# Designing a Minibinder Against RsmA, an rRNA Methyltransferase from Desulfovibrio

## The problem this site poses

Our target is RsmA from Desulfovibrio, an enzyme that methylates two neighboring adenines in 16S ribosomal RNA. The sequence we work with may be one domain of it.

Target sequence: MPAAFPHMKKNIVTHTPRAKKSLGQHFLRREDICCRIAALIAPAAQDRIIEIGPGPGALTRAIEATPHSRLLLLEKDRHWAAERQRLGGANTQAVLIDALKFAWRRISPEEPWKIIGNLPYNVASPLIWDIFSRSTGWQRAAFMVQKEVGQRLAAHPGTGHYGALSVWVQSYARPRMEFVVGPGAFSPPPR

The binder is a three-helix minibinder of 65 residues.

Starting binder: QSLRDILEEIFSMLEKEGFSEKEKNIVKEHLLFGPTGESIKKNYEKLPEKFKEYYEKFIEELKKR

Predicted starting complex, target first:
């Protein structure tokens, strides 16, 4: 049997409130908030980092300012993928791909990755489910998600938010809601 | 022995029964949003009857916790 790295780190979940339900793009614009989010995965010089849905790159720039060995950007939007590749640093690679179709199975314990992203409401739950169902080599993750999604991820048994997402993810990790981001941190604002 | 094992059994049955990826995603969406989500209320009546049986089985076991 191959030697596997024995510890799965606690999962870090960032929750963002939305004043209105929206499927449109709402981009982080506050550099200080992006730095706080990037710090949640405790970046170090050897780290391989996947960012999901970088868009205009506010969180991407915060991650690039941290120590890391490699940054892989998964972007579904053709314009943003091209822009991220053009503007990315030497250790940054952008891939035009739907993160739901990414080969998460290939993330193995021998070459672990940290995962970070601002996830739209309509994909957050199925994407988080797929990542933890398929990946055995993730080390830490930090997701900005709508508050309800974060509550379900971190819910305790017997509470109103406890359900299948709670059960599944908590079998792999210890999710935690870190902080709430107000609507003024987005462009366009969700309120 | 666990709620995770029950979830794995449900997904295994979905694969073996020949459901489409669309049908599997509908069931997964209901499981992911759980009993308290708006999605569960809106989509429950749309589930094929076999999926409703699996979902209620999971919910029944969840209540034991």
């Amino acid at each position: 049997m191959p030697a596997a790295f024995p510890h799965m780190k606690k999962n870090i979940v960032t929750h963002t409130p939305r004043a209105k339900k929206s499927l449109g793009q709402h981009f982080l614009r506050r550099e200080d908030i992006c730095c706080r989010i990037a710090a949640l995965i405790a970046p170090a010089a050897q780290d391989r980092i996947i960012e999901i849905g970088p868009g205009p790159g506010a969180l991407t720039r915060a991650i690039e300012a941290t120590p890391h060995s490699r940054l892989l950007l998964l972007e579904k939007d053709r314009h943003w993928a091209a822009e991220r590749q053009r503007l990315g640093g030497a250790n940054t690679q952008a891939v035009l791909i739907d993160a739901l179709k990414f080969a998460w199975r290939r993330i193995s314990p021998e070459e672990p990755w940290k995962i970070i992203g601002n996830l739209p409401y309509n994909v957050a739950s199925p994407l988080i489910w797929d990542i933890f169902s398929r990946s055995t080599g993730w080390q830490r993750a930090a997701f900005m998600v709508q508050k309800e999604v974060g509550q379900r991820l971190a819910a305790h048994p017997g509470t109103g938010h406890y359900g299948a997402l709670s059960v599944w993810v908590q079998s792999y990790a210890r999710p935690r809601m870190e902080f709430v981001v107000g609507p003024g941190a987005f462009s366009p604002p969700p309120r | 022995q666990s709620l995770r094992d029950i979830l794995e059994e449900i997904f295994s049955m979905l694969e073996k029964e020949g459901f489409s990826e669309k049908e599997k995603n509908i069931v997964k969406e209901h499981l992911l949003f759980g009993p308290t989500g708006e999605s569960i209320k809106k989509n429950y009546e749309k589930l094929p009857e076999k999926f409703k049986e699996y979902y209620e089985k999971f919910i029944e076991e969840l209540k034991k916790r």

Look at the chemistry of the site. Two target tryptophans, Trp129 and Trp168, offer broad greasy faces, with Ala164 and Val167 close by in the helices. Around them the surface turns polar: Asp130 is negative, Arg152 is positive, and Ser171 and Tyr172 can hydrogen-bond. Then comes a loop, Pro157 to Gly163, rich in glycine and short on side chains to grip. A binder has to satisfy all three characters at once.

The starting binder lays helix 1 along Trp168 and Val167, sets helix 2 near Trp129 and Arg152, and brings helix 3 to Ala164 and Tyr162. A word of caution: every structure and every outcome here is computed, read from a model's scoring of predicted interfaces, and nothing has been measured.

For each trial, try to guess the result before I give it.

## Trial 1: L7A + L31T

Leu7, on helix 1 of the binder, packs against target residues Trp129, Ala164, Val167 and Trp168. Leu31, on helix 2, packs on Ala164. The changes put alanine at 7 and threonine at 31.

The result is a predicted loss, and the running best stays as it is. The model no longer settles on a reliable pose, so there are no new contacts to read. Both new side chains are smaller or more polar than leucine, which probably costs greasy contact, but the pair can't be split.

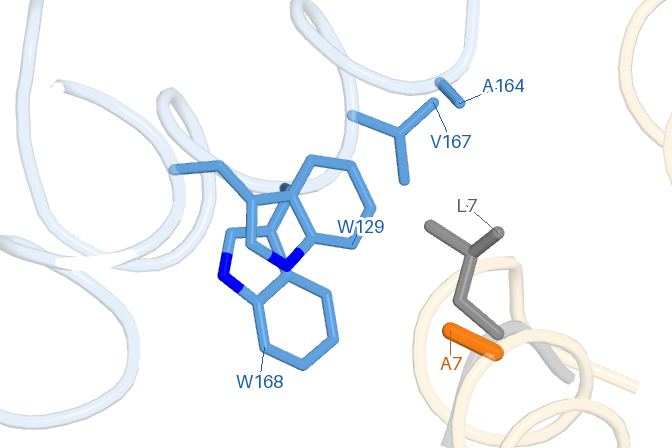
L7A in close-up, laid onto the earlier design's pose, with the old side chain gray, the new one orange, and target residues Trp129, Ala164, Val167 and Trp168 blue. Dashes in these pictures mark polar contacts in a single prediction; the text counts only contacts that most of the models share.

## Trial 2: R4L + K28R

Arg4, near the start of helix 1, packs on target residues Trp168, Ser171 and Tyr172 and hydrogen-bonds to the last two. Lys28, on helix 2, forms a salt bridge with the target's Asp130. Position 4 becomes leucine, and position 28 becomes arginine.

The model predicts weaker binding, so the running best is unchanged. Again the placement is too uncertain to interpret. Arg28 keeps its positive charge while Leu4 can't hydrogen-bond through its side chain, so the change at 4 is the likelier culprit, though this trial doesn't prove it.

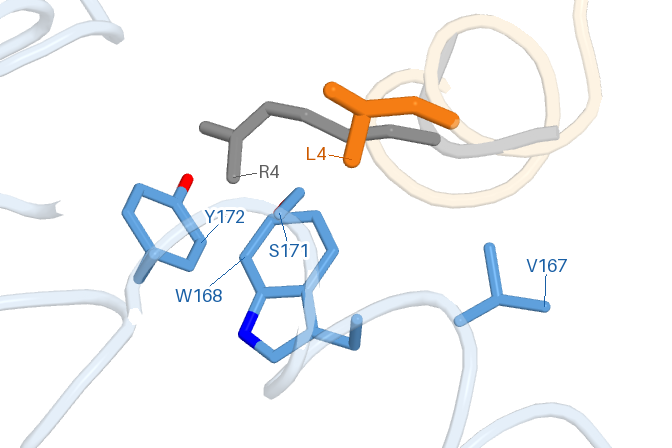
R4L in close-up, with target residues Val167, Trp168, Ser171 and Tyr172.

## Trial 3: L7H + L32V

Leu7 is back, with the same four target neighbors. Leu32, on helix 2, packs on the target's Ser125, Pro126, Trp129 and Leu165, while its backbone hydrogen-bonds to Arg152. The changes are histidine at 7 and valine at 32.

This too is a predicted loss, and we keep the running best. No trustworthy pose emerges. Histidine is more polar than leucine and valine is smaller, so both may weaken the greasy packing. Which one matters more, we can't say.

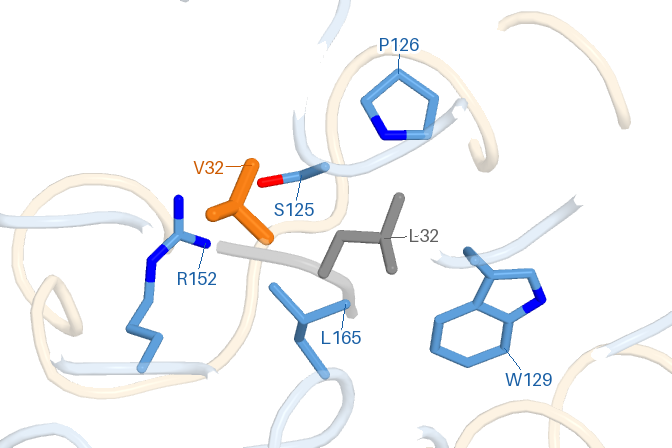
L32V in close-up, laid onto the earlier design's pose, with target residues Ser125, Pro126, Trp129, Arg152 and Leu165.

## Trial 4: R4K + F33N

Arg4 returns, this time changing to lysine, another positive residue. Phe33, at the end of helix 2, packs on the target's Arg152 and becomes asparagine.

Here there is essentially no predicted change, and without a gain the running best stays put. Lys4 still packs on Trp168 and Ser171 and still hydrogen-bonds to Ser171, but it lets go of Tyr172. Asn33 has only a faint contact with Arg152. Keeping the positive charge at 4 may be what makes that swap tolerable.

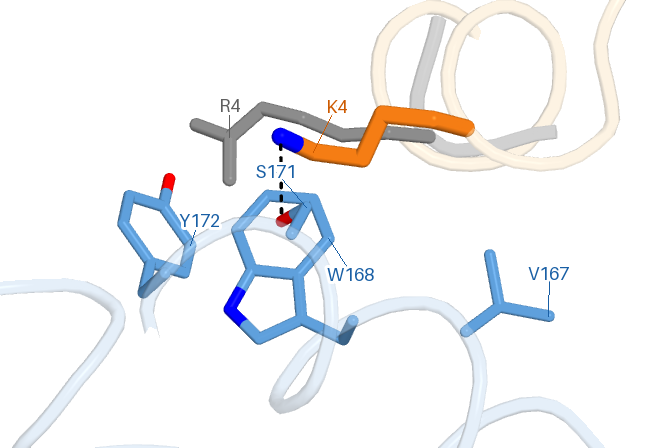
R4K in close-up, with target residues Val167, Trp168, Ser171 and Tyr172.

## Trial 5: L3I + L32K

Leu3, at the start of helix 1, packs on the target's Val167. Leu32 still sits among Ser125, Pro126, Trp129 and Leu165. Position 3 becomes isoleucine, and position 32 becomes lysine.

The prediction goes down, and the running best holds. The model can't place this variant with confidence. Isoleucine is as greasy as leucine, whereas lysine brings a charge to a largely greasy patch, so Lys32 is the natural suspect. With two changes made together, it remains a suspect only.

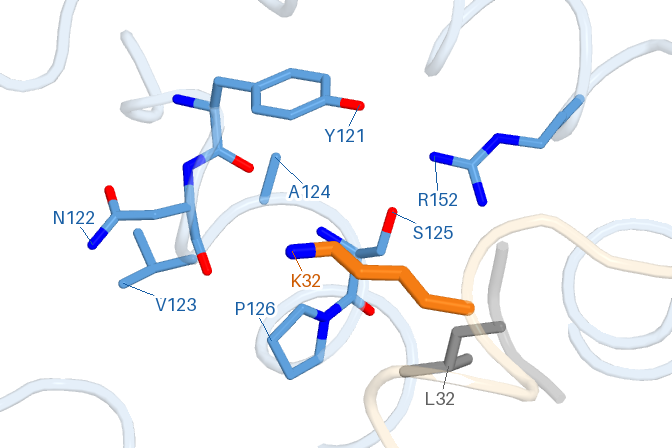
L32K in close-up, laid onto the earlier design's pose, with target residues Tyr121, Asn122, Val123, Ala124, Ser125, Pro126 and Arg152.

## Trial 6: F11L

One change this time. Phe11, on helix 1 of the binder, packs on the target's Trp129, and it becomes leucine.

This brings a large predicted gain, and F11L becomes the running best. The whole pose shifts. Leu11 now packs on both Trp129 and Trp168. Phe33 picks up Pro126 and Trp129, and Phe58 reaches Gly163. There is a price: Lys28 loses its salt bridge with Asp130, and Leu32 leaves Ser125 and Pro126. A likely reading is that the smaller side chain lets the binder settle differently between the tryptophans.

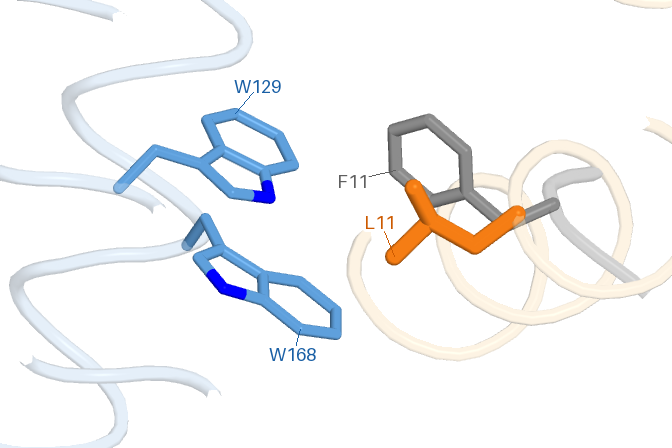
F11L in close-up, with target residues Trp129 and Trp168.

## Trial 7: R4K + F33L

In the new pose, Arg4 still packs on Trp168, Ser171 and Tyr172, with hydrogen bonds to the last two. Phe33 now packs on the target's Pro126 and Trp129, and its backbone hydrogen-bonds to Arg152. The changes are lysine at 4 and leucine at 33.

The model returns a large predicted loss, so the running best remains F11L. The pose becomes unreliable. Leucine is greasy but lacks phenylalanine's aromatic ring, which may matter beside Trp129. Lys4 was tolerated earlier in a different pose, so it can't be cleared here.

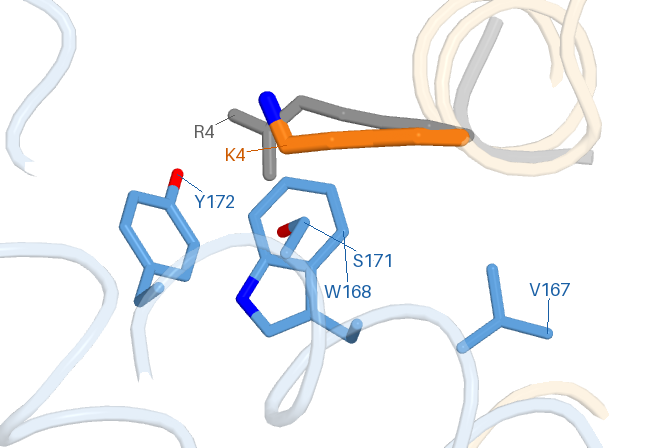
R4K in close-up on the F11L background, with target residues Val167, Trp168, Ser171 and Tyr172.

## Trial 8: L3E + E8H

Leu3 packs on the target's Val167, and Glu8, further along helix 1, packs on Trp168. Position 3 takes on a negative charge as glutamate, while position 8 gives one up as histidine.

Predicted binding falls sharply, and the running best doesn't move. No dependable contacts can be reported. A charge facing Val167 is a plausible cost, since valine offers it no partner, but the change at 8 may contribute just as much.

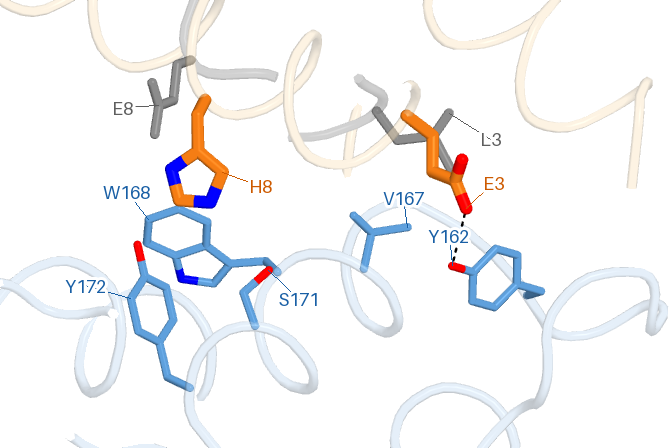
L3E and E8H in close-up, with target residues Tyr162, Val167, Trp168, Ser171 and Tyr172.

## Trial 9: F33H + P35Q

Phe33 has its packing on Pro126 and Trp129 and its backbone bond to Arg152. Pro35, in the loop after helix 2, only grazes the target's Glu148 and Arg152. They become histidine and glutamine.

It's a predicted loss, and the running best stays. This time we can see the interface. His33 hydrogen-bonds to Arg152 but no longer packs on Pro126 or Trp129, Gln35 finds no steady partner, and Phe58 loses Gly163. One polar contact probably doesn't repay the lost greasy packing.

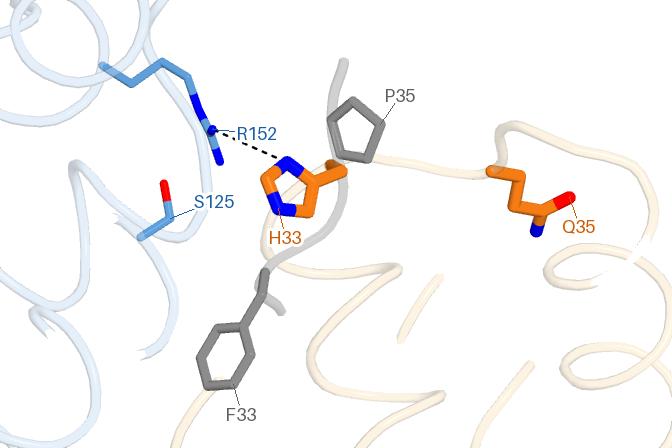
F33H and P35Q in close-up, with the old binder laid onto the new pose and target residues Ser125 and Arg152.

## Trial 10: L7I + L62R

Leu7 now packs on the target's Ala164, Val167 and Trp168. Leu62, on helix 3, packs on Tyr162 in the target loop. The changes are isoleucine at 7 and arginine at 62.

The outcome is a large predicted loss, with the running best retained. The binder has no settled position in the model. Ile7 keeps the greasy character, while Arg62 places a charge where leucine had packed on an aromatic ring. That makes Arg62 the easier one to blame, but the data don't separate them.

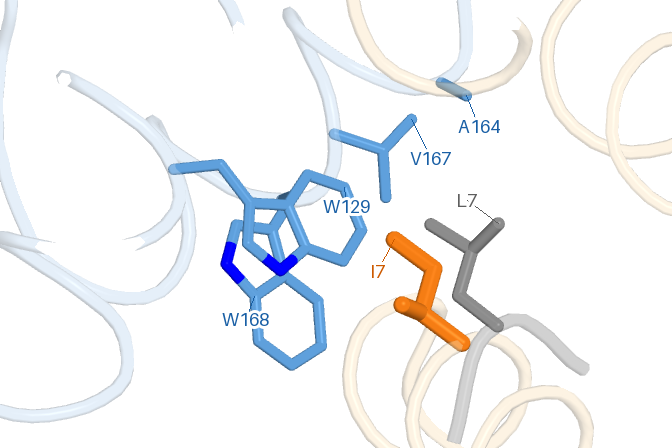
L7I in close-up, with target residues Trp129, Ala164, Val167 and Trp168.

## Trial 11: E8I + P35R

Glu8 packs on the target's Trp168, and Pro35 still only brushes Glu148 and Arg152. Position 8 becomes isoleucine, and position 35 becomes arginine.

Another steep predicted drop, and the running best stands. The pose can't be trusted, so the contacts are silent. Arg35 would bring positive charge near the target's own Arg152, a possible source of repulsion. Ile8 removes a negative charge, and its share of the damage is unknown.

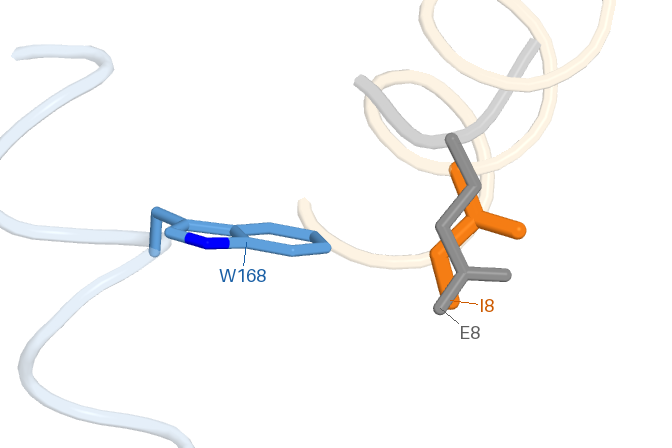
E8I in close-up, with target residue Trp168.

## Trial 12: E8R

Now position 8 changes alone. Glu8, packed on the target's Trp168, becomes arginine, so the charge flips from negative to positive.

The model predicts a large loss, and we stay with the running best. No firm pose comes out. Since this change stands alone, the loss belongs to it. Reversing the charge is the obvious difference, yet the only listed contact for Glu8 is packing on Trp168, so the contacts don't explain why it costs so much.

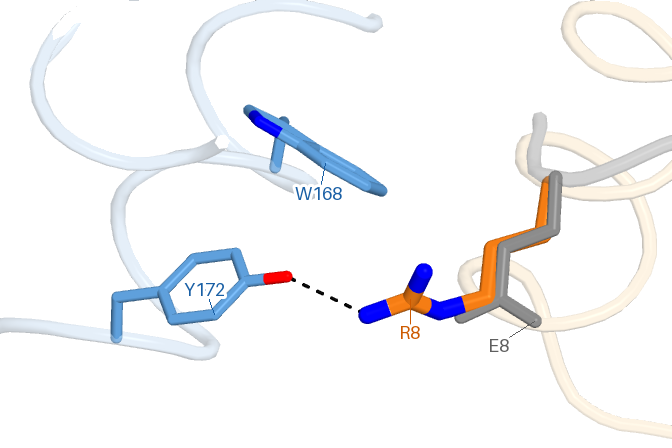
E8R in close-up, with target residues Trp168 and Tyr172.

## Trial 13: L32E + F58V

Leu32, since the shift, packs on Trp129 alone. Phe58, on helix 3, packs on the target's Gly163, Ala164 and Val167. The changes are glutamate at 32 and valine at 58.

We get a large predicted loss, and the running best is kept. The model finds no convincing placement. Glutamate sets a charge against a greasy tryptophan, and valine is much smaller than phenylalanine. Either could hurt, and the trial doesn't divide the blame.

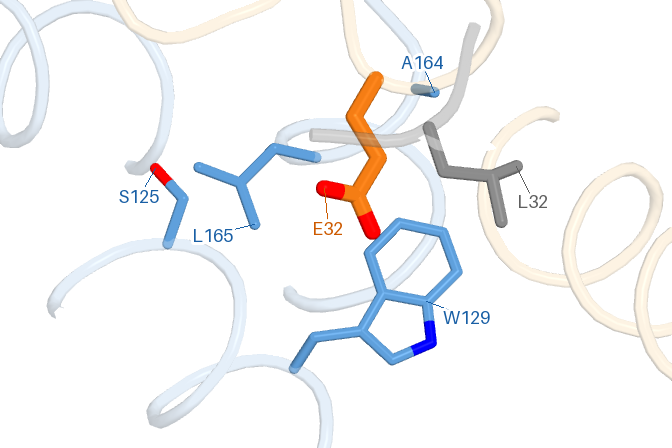
L32E in close-up, laid onto the earlier design's pose, with target residues Ser125, Trp129, Ala164 and Leu165.

## Trial 14: R4K + L32Y

Arg4 has its packing on Trp168, Ser171 and Tyr172 and its two hydrogen bonds. Leu32 packs on Trp129. They become lysine and tyrosine.

This pair earns a predicted gain and becomes the running best. Lys4 keeps all three packing partners and the bond to Ser171, losing only the one to Tyr172. Tyr32 packs on Pro126 as well as Trp129, and Leu31 gains Trp129 and Ala164, while Phe33 leaves Trp129. The larger aromatic side chain at 32 plausibly helps, but the credit belongs to the pair.

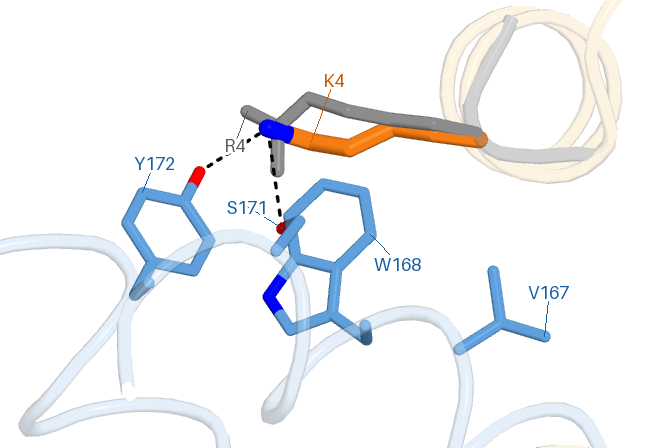
R4K in close-up, alongside L32Y in the same variant, with target residues Val167, Trp168, Ser171 and Tyr172.

## Trial 15: F33N

Phe33 now packs on the target's Tyr121 and Asn122, with its backbone still bonded to Arg152. It changes alone, to asparagine.

The prediction worsens, and the running best is unchanged. Asn33 hydrogen-bonds to Arg152 and packs on it, but Tyr121 and Asn122 are gone, and Lys4 loses its bond to Ser171. Asparagine is small and polar, so it likely can't replace the aromatic packing. In the starting pose, where Phe33 touched only Arg152, the same change came at little cost.

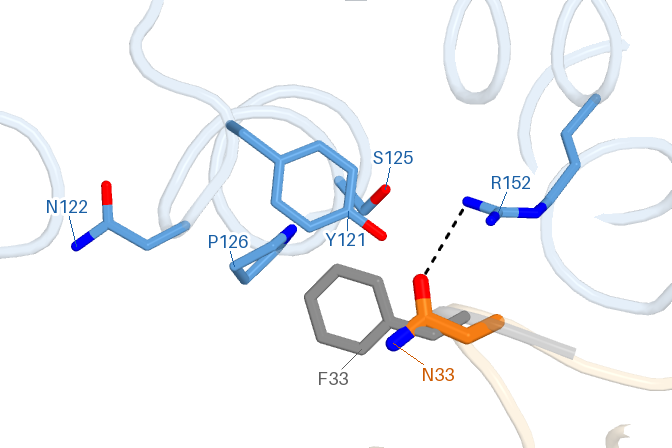
F33N in close-up, with target residues Tyr121, Asn122, Ser125, Pro126 and Arg152.

## Trial 16: P35L

Pro35 has moved up in the world: it now packs on His161 and Tyr162 in the target's loop. It becomes leucine, with nothing else altered.

The result is a large predicted loss, and the running best stays. The model gives no stable picture of the interface. Leucine is greasy too, so polarity doesn't account for the drop, and the contacts offer no explanation.

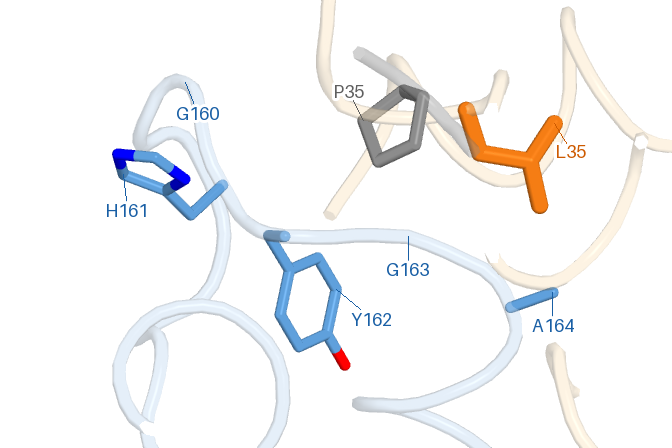
P35L in close-up, laid onto the earlier design's pose, with target residues Gly160, His161, Tyr162, Gly163 and Ala164.

## Trial 17: P35L + R65Q

The same change at 35 comes back with a companion. Arg65, the binder's last residue, barely meets the target's Pro157 and Gly158, and it becomes glutamine.

Now there is a predicted gain, and the pair becomes the running best. Leu35 packs on Ala164 and hydrogen-bonds to it, backbone to backbone. Gly37 makes backbone bonds with Gly160 and Tyr162, and Glu38 makes one with Gly160. Some contacts go: Leu31 with Ala164, Phe33's backbone with Arg152, and Phe58 with Val167. The new backbone bonds probably help. Why Gln65 should matter is unclear, because its own contacts stay as faint as before.

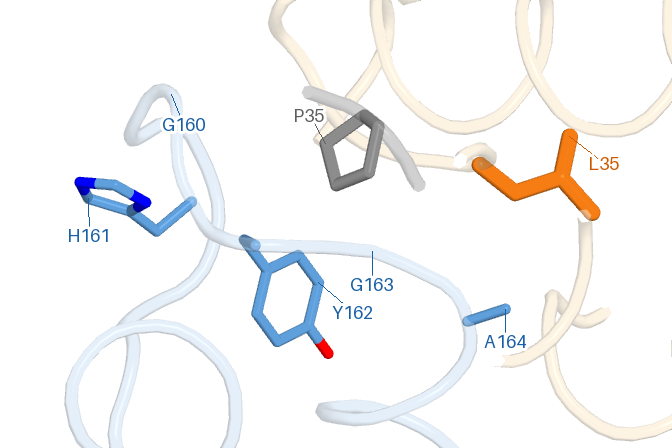
P35L in close-up, in the variant that also carries R65Q, with target residues Gly160, His161, Tyr162, Gly163 and Ala164.

## The best design

The last running best is the overall best, with a large predicted gain over the start and a confidently modelled interface. It carries R4K, F11L, L32Y, P35L and R65Q.

Final binder: QSLKDILEEILSMLEKEGFSEKEKNIVKEHLYFGLTGESIKKNYEKLPEKFKEYYEKFIEELKKQ

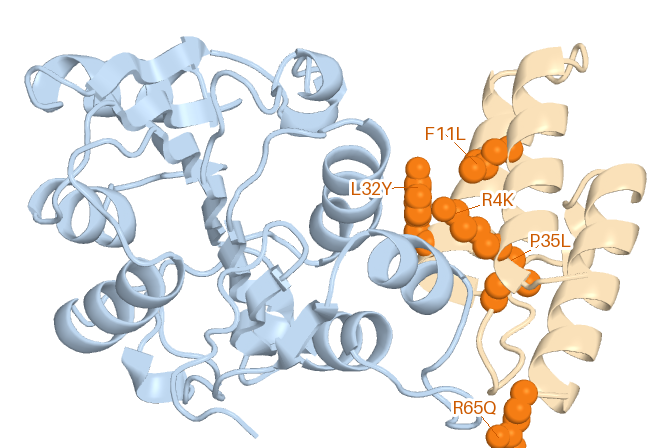
The whole final complex, with the target pale blue, the binder pale orange, and the side chains that differ from the start shown as orange spheres.

## What this target wants from a binder

On helix 1, the predictions favor greasy side chains facing Val167, Ala164 and Trp168. Leu3 and Leu7 do that work, and every trial that changed either one lost, though always with a partner change. Leucine at 11 is the clearest lesson: alone, it beat phenylalanine by a wide margin. Position 4 favors a positive residue that can bond to Ser171. Lysine serves there, but its outcome depends on its companions. Keep glutamate at 8: arginine alone was costly, and histidine and isoleucine lost in pairs.

On helix 2, position 32 favors a large aromatic near Pro126 and Trp129. Tyrosine won alongside R4K, while valine, lysine and glutamate all sat in losing pairs. Phenylalanine at 33 is worth keeping in the later poses, where asparagine alone lost.

The glycine-rich loop offers few side chains, and the best design meets it largely through backbone bonds from Gly37 and Glu38. Leucine at 35 is favored only together with glutamine at 65. On helix 3, Phe58 and Leu62 cover Gly163, Ala164 and Tyr162, and the changes tried there lost, again in pairs.

What to avoid, then, is charge set against the greasy patch, small side chains where broad packing is needed, and the assumption that a change that fails alone must fail in company. These are the model's preferences, and whether any of these designs binds is still unknown.